Sequence variants of a nanobody designed against peptide deformylase

The target is peptide deformylase from Chloroflexota.

Target sequence: MSIVPLTELGNPLLRQPSTPFSDPTSPEVARVLANMRDTLHAYRAQTGYGRAISAPQIGVLKRLIYIDTADTTLELVNPRFERWSRDEDERYESCFSFPGMWGLVQRPLSVVVVGWTSQGVEQRIEASGSLARIIQHEMDHLDGFVWLDRNPDLHSLCTTGEYEKRYTSR

Starting nanobody, numbered sequentially along the chain: EVQLVESGGGVVQPGGSLRLSCAASGFTISNYITYWYRQAAGIERELIATINSFGFTNYVDSVKGRFTISRDNSENTMYLQMNSLRAEDTGLYYCARDEGPYYSILYWGQGTLVTVSS

Modelled complex:
């Protein structure tokens, strides 16, 4: 297990689609998940940011997402959307594959995602709000997309420092 | 009307090659993620290769190094070059396109049969 250098925007690997694991319970899944977890936690310890990570962000082109927020910890192996809402909203996002930049992203308000745990348990997750947005952000990485691809207005782009002045309690 | 039409299937001996085509109509193929799936008798369809809207490709392990997905945007057509074919490659081959930005809902073609036998 190790902290792996993040794959940054500009590396062609972030633009490649990911393929499913053949077996959610394999040792390969367990190793990749552990590396993703360690990398996310190290990034959060250093920066105070980071709620989720996908396997492509550590250079593995397989369909795996790890989410770790105050309210929710999820591992999703071979995730797929089952449904999404017609209604959308715009919210600010950032990504630690290109840190220091924020911008508006338009996404469905809610989704239903299906995937497996590393223990082989199938999960069906109905998500809304922050969790729905996080899931969609990470699912995009599995298809070679980043949040900037969905930005509706380039004038919304800002640095982290300017974002914090306007959209946090400081 | 969105349509995907596969062609190029046939009977081939082990070690042989085939090239499958997926002609798209009703949409611009380069604006979507597109896929090749295959289905052997008694088994669910499995993804074998994909190409995203940026033109980047990936393959499942069982076909890496033997199969190549490509796209000709001027002909609105996706291809699958299959080399070093094996008996386990026998099946119905489908091309598919995502619906919108998400992997899980696909438009499918009718399929083209590939039989690898001596």

All structures and outcomes described here come from computational predictions of the complex and its interface, and none is measured.

The first variant makes two changes to the starting nanobody, F54M in CDR2 and Y102F in CDR3. F54 rests against target R15 and F145, while Y102 lies against target F81, W84 and P108 and hydrogen bonds to Q136. The variant ranks far lower, and the starting design remains the parent sequence. The nanobody can no longer be placed reliably on the target. Losing the ring at position 54 or the hydroxyl at position 102 could be responsible, but the two effects cannot be separated.

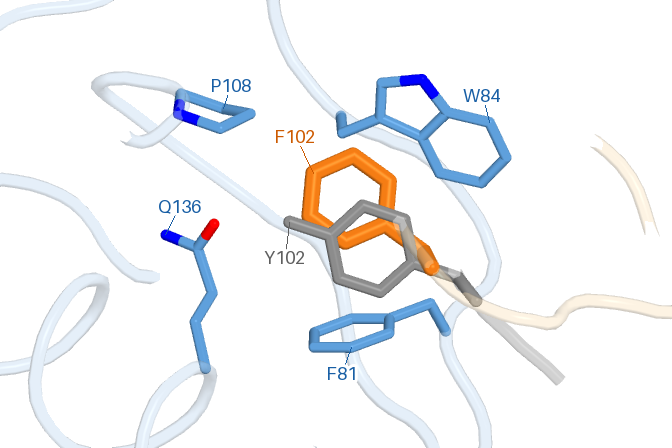
Y102F beside target F81, W84, P108 and Q136, with the old side chain in gray, the new one in orange and target residues in blue. In every panel, a dashed line is a polar contact in that particular model; the text counts only contacts that most of the models share.

P101R replaces a CDR3 proline that sits against target R150. Computed binding goes up, and the change enters the parent sequence. The arginine forms a salt bridge with target E88 and a hydrogen bond to the backbone of target Q106, while its own backbone hydrogen bonds to R150. These polar interactions probably outweigh two apparent costs: the new positive charge lies close to that of R150, and nanobody S104 loses its packing against target R80.

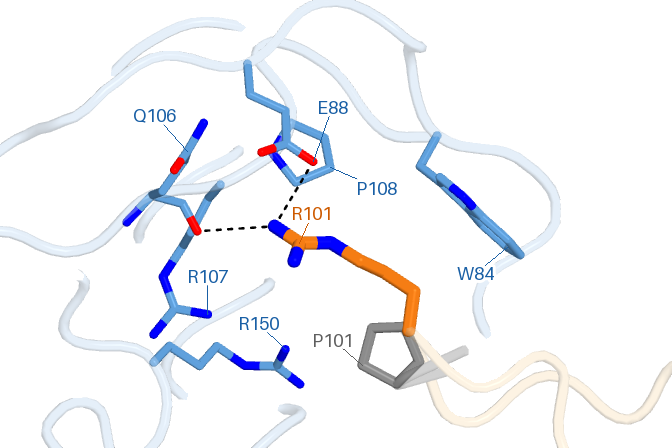
P101R with target W84, E88, Q106, R107, P108 and R150.

E99I exchanges a CDR3 glutamate, which leans on target W84, for a branched hydrophobic residue. This variant is far inferior to the parent sequence by the score. The isoleucine makes no consistent contact with the target. Although a nonpolar side chain might seem a natural neighbor for tryptophan, the reach or charge of glutamate may matter more here, possibly by supporting the shape of the loop.

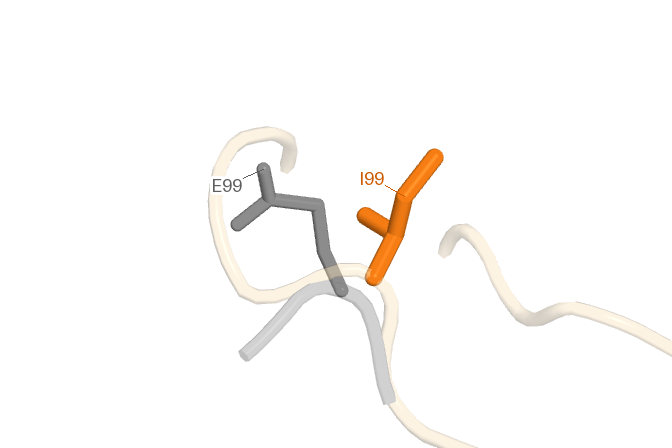
E99I, with the parent nanobody overlaid on the variant's pose and no target residue near enough to be drawn.

R101M puts methionine in place of the arginine that links CDR3 to target E88, Q106 and R150. Predicted affinity is lower, so arginine stays. Methionine finds no stable partner on the target, and nanobody F56 also loses contact with target P12. Because methionine is long and flexible but uncharged, the result suggests that the value of arginine lies in its charged, hydrogen-bonding tip.

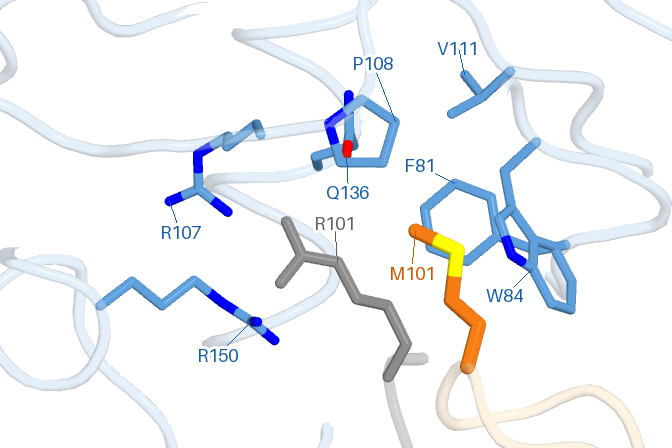
R101M with target residues including W84, R107, P108 and R150.

R101Y substitutes an aromatic ring for the same arginine, the partner of target E88, Q106 and R150. The variant ranks lower than the parent sequence. Tyrosine settles against target P108 and keeps the backbone hydrogen bond to R150, but the salt bridge and the bond to Q106 are gone. Ring packing apparently does not make up for those side-chain interactions, even with the nearby like charges relieved.

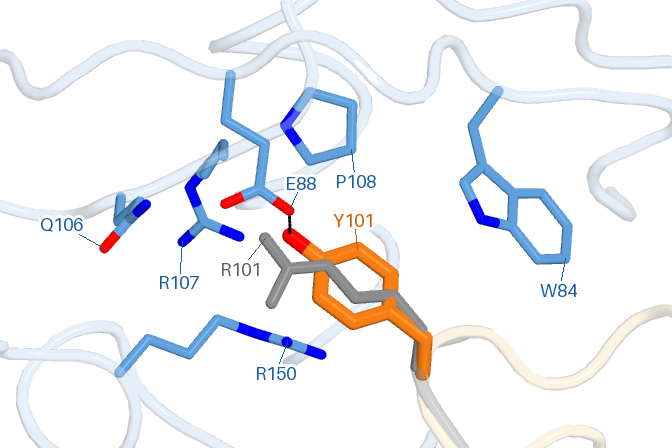
R101Y with target W84, E88, Q106, R107, P108 and R150.

In CDR2, F56L changes a phenylalanine that covers target P12, R15 and Q16. Computed binding goes down sharply, and the change is not kept. The prediction gives no dependable arrangement of the two proteins. Leucine is still hydrophobic, so the likely deficit is the broad, flat ring, which can lie along the extended side chains of arginine and glutamine.

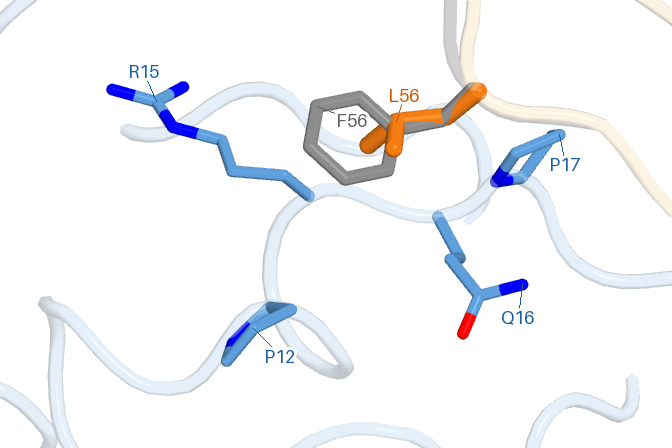
F56L overlaid on the parent pose, with target P12, R15, Q16 and P17.

The next variant combines E99G and R101K in CDR3. In the parent sequence, E99 contacts target W84, and R101 engages target E88, Q106 and R150. The pair ranks far lower and is dropped. No well-defined complex is predicted. Lysine preserves the positive charge but offers less hydrogen bonding than arginine, while glycine removes a side chain and loosens the backbone, so either change could contribute.

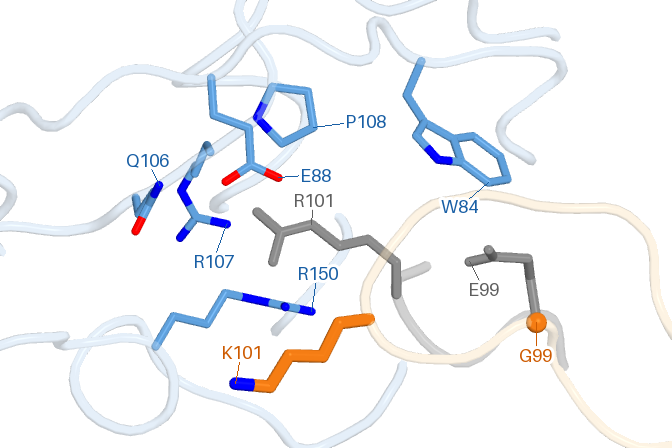
R101K and E99G overlaid on the parent pose, with target residues including W84, E88, Q106 and R150.

E99G alone removes the side chain that meets target W84 and leaves nanobody R101 in place. Predicted affinity is again far lower than that of the parent sequence. The placement of the nanobody is uncertain here too, so E99G is enough to cause a large loss, and the effect of R101K remains unknown. Together with E99I, this suggests that position 99 needs something glutamate supplies that neither hydrophobic bulk nor flexibility replaces.

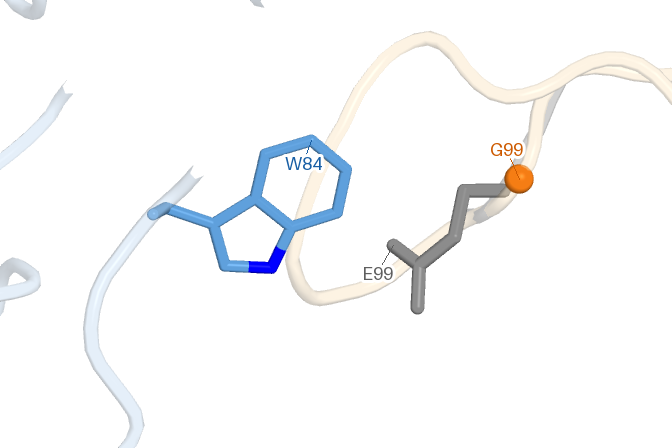
E99G overlaid on the parent pose, with target W84.

F56Y and T57S alter adjacent CDR2 residues. F56 lies over target P12, R15 and Q16, and T57 hydrogen bonds through its backbone to Q16. The variant is superior by the score, and both changes join the parent sequence. Y56 stays against R15 and Q16 but no longer packs against P12, and S57 retains the backbone bond. These contacts do not explain the gain, which cannot be assigned to either change alone.

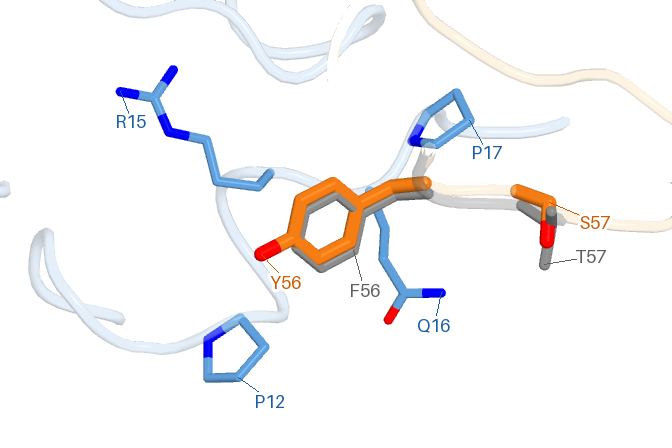
F56Y and T57S with target P12, R15, Q16 and P17.

S57K and N58L fall in the same stretch of CDR2. The backbone of S57 bonds to target Q16, while N58 hydrogen bonds to the backbone of target P17 and fits against P17 and T19. Computed binding goes down steeply, leaving the parent sequence unchanged. The modelled complex is too uncertain for contacts to be assigned. A leucine side chain cannot hydrogen bond as asparagine does, which is a plausible cause, although the added length and charge of lysine may also count.

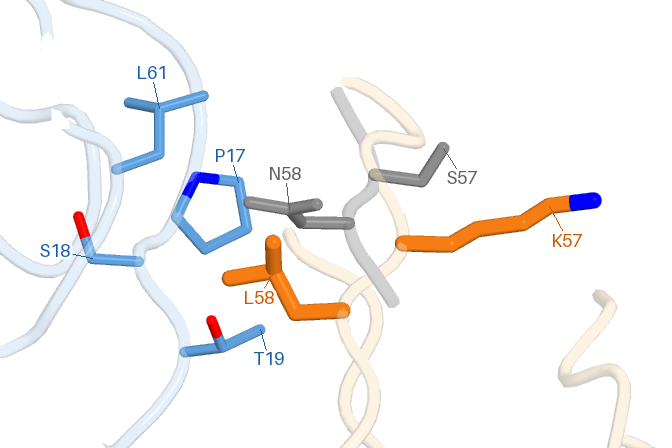
N58L and S57K with target P17, S18, T19 and L61.

N52D changes a CDR2 asparagine that hydrogen bonds to the target backbone at R15 and D143. This variant ranks far lower and is set aside. It has no reliable binding position, even though aspartate is almost the same shape as asparagine. The probable reason is that an amide can donate hydrogen bonds to backbone carbonyls and a carboxylate cannot. A negative charge near target D143 may add to the penalty.

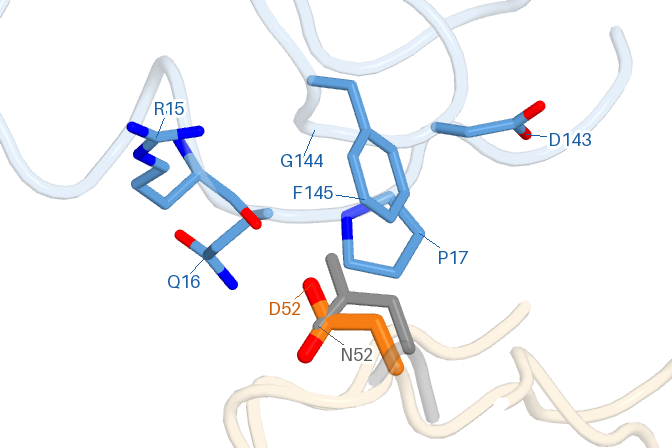
N52D overlaid on the parent pose, with target R15, Q16, P17, D143, G144 and F145.

S104G removes a small CDR3 side chain that, in the current parent sequence, rests on target W84. Predicted affinity is higher, and the change is carried forward. Glycine only grazes target R80 and F81, but contacts appear elsewhere: nanobody R101 now packs against target W84 and P108, and nanobody F54 against target G144. The benefit is probably indirect, with the smaller, more flexible residue letting other side chains seat more closely.

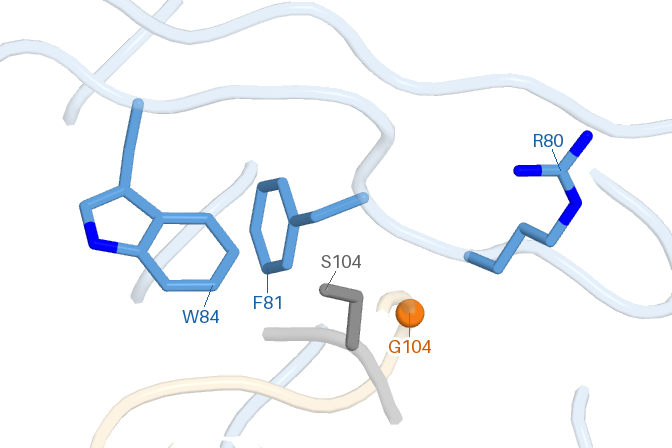
S104G with target R80, F81 and W84.

S57W places a large aromatic residue at the CDR2 position whose backbone bonds to target Q16. Computed binding is essentially unchanged, and the parent sequence keeps serine. Tryptophan makes the same backbone bond and adds no packing of its own, while nanobody F54 loses its contact with target G144. Position 57 appears to act mainly through its backbone, which would explain its tolerance of bulk.

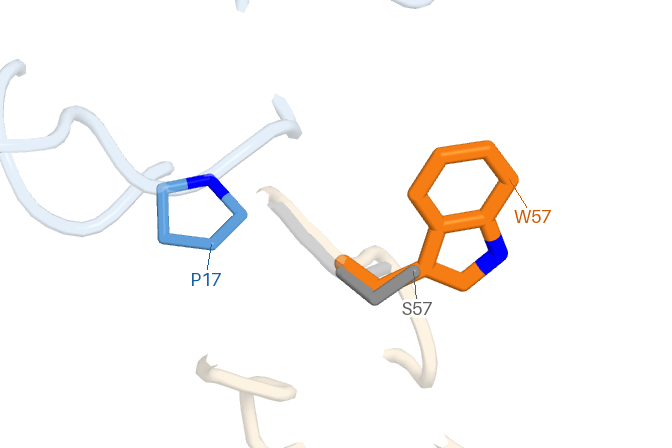
S57W with target P17.

I33F in CDR1 is paired with Y102R in CDR3. I33 contacts target D143, and Y102 now nestles among target F81, W84, P108 and Q136, with hydrogen bonds to R107 and Q136. By the score, this variant is far inferior to the parent sequence. No trustworthy model of the complex emerges. Arginine would bring a positive charge into a largely nonpolar patch near target R107, and phenylalanine may crowd D143, but neither explanation is tested separately.

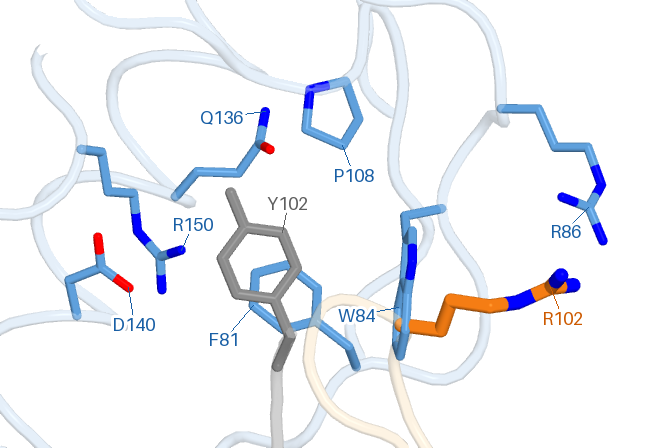
Y102R overlaid on the parent pose, with target residues including F81, W84, P108 and Q136.

N52H and S53D change neighboring CDR2 residues. N52 bridges the target backbone at R15 and D143, whereas S53 only brushes target F145. Predicted affinity is much lower, and neither change is retained. The nanobody's position on the target is poorly defined. Histidine may be unable to match the hydrogen-bond geometry of asparagine, in keeping with the sensitivity seen for N52D, though the new negative charge at position 53 could also be unfavorable.

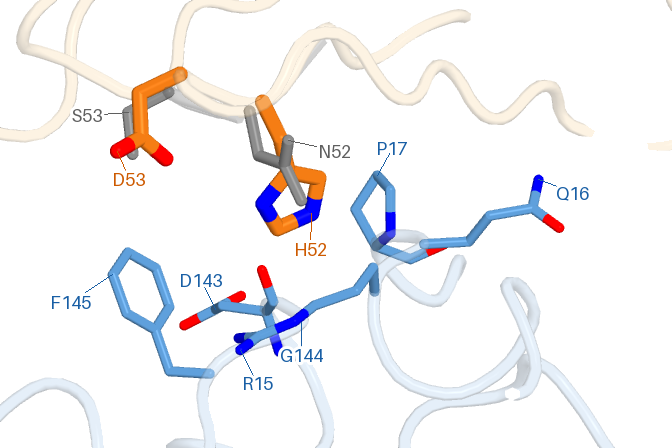
N52H and S53D overlaid on the parent pose, with target residues including R15, D143 and F145.

Another variant joins Y59W in CDR2 with Y102Q in CDR3. Y59 has only marginal contact with target T19, while Y102 occupies the patch formed by target F81, W84 and P108 and bonds to R107 and Q136. The variant ranks lower, so both tyrosines stay. W59 remains peripheral, and Q102 makes only light contact with target F81, P108, D140 and R150. Nanobody R101 loses its bond to target Q106 and its packing against P108, and nanobody F54 loses target G144, although nanobody I33 gains target F145. The pattern points toward the missing ring at position 102, but an effect of Y59W is not excluded.

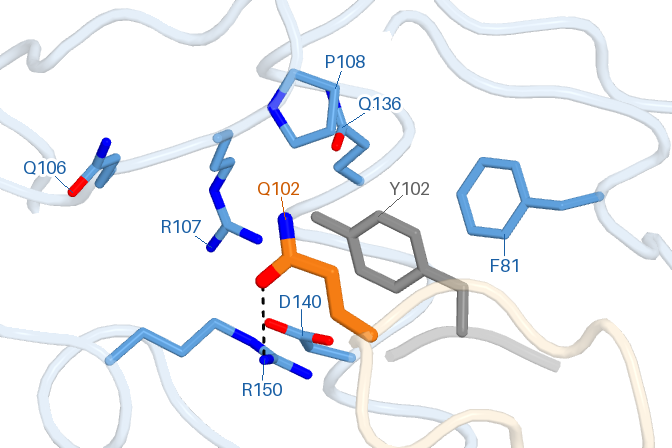
Y102Q with target F81, Q106, R107, P108, Q136, D140 and R150.

F54G removes the CDR2 ring that lies against target R15, G144 and F145. Computed binding goes down by a wide margin, and the parent sequence stands. The prediction does not settle on a binding arrangement. Since this is a single change, position 54 is clearly sensitive, most likely because glycine leaves that surface uncovered and may also make the loop more mobile.

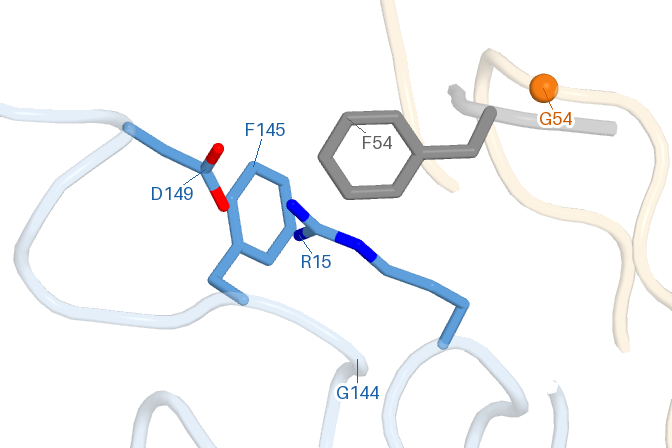
F54G overlaid on the parent pose, with target R15, G144, F145 and D149.

The best design overall carries F56Y, T57S, P101R and S104G, and it ranks far higher than the starting nanobody. Its interface is predicted with confidence. Alongside the contacts of the positions already discussed, framework L47 meets target T19 and P20, and CDR2 T50 meets target P17. Nanobody Y103 lies against target R63 and R80 and forms a backbone-to-backbone hydrogen bond with target F81.

Final sequence: EVQLVESGGGVVQPGGSLRLSCAASGFTISNYITYWYRQAAGIERELIATINSFGYSNYVDSVKGRFTISRDNSENTMYLQMNSLRAEDTGLYYCARDEGRYYGILYWGQGTLVTVSS

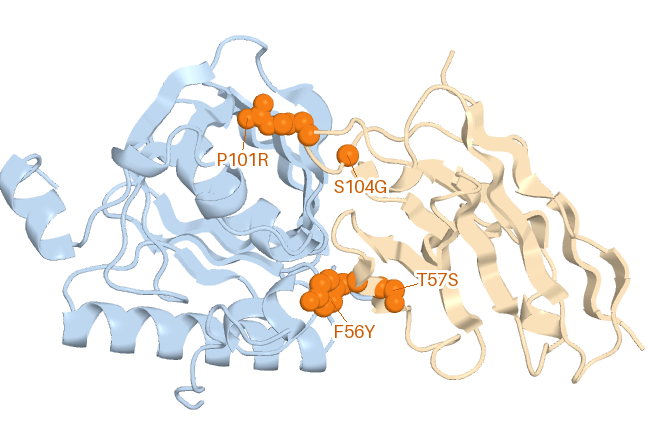
The whole final complex, with the target in pale blue, the nanobody in pale orange and the side chains that differ from the start as orange spheres.

Against this target, the predictions favor a binder that holds two patches, one with CDR2 and one with CDR3. CDR2 covers the target segments from R15 to T19 and from D143 to F145. Here the preferred residues are asparagine at position 52, whose neutral amide bonds to the target backbone, and aromatic rings at positions 54 and 56, both against target R15. Asparagine also appears useful at position 58, although that evidence comes from a paired change. Position 57 bonds through its backbone and accommodates either serine or tryptophan, and the combination of Y56 and S57 is preferred to F56 and T57.

CDR3 covers the surface around target F81, W84, E88 and P108. The predictions favor glutamate at position 99 beside target W84, arginine at position 101 to reach target E88 and the Q106 backbone, and glycine at position 104, where a minimal residue seems to help its neighbors fit. Tyrosine at position 102 supplies both ring packing and hydrogen bonding, and every variant that replaces it ranks lower, though each carries a second change. The changes to avoid are those that remove the CDR2 rings, put a carboxylate at position 52, place isoleucine or glycine at position 99, or trade the arginine at position 101 for an uncharged side chain. Similar shape or similar hydrophobicity alone is not enough to preserve predicted affinity at these positions.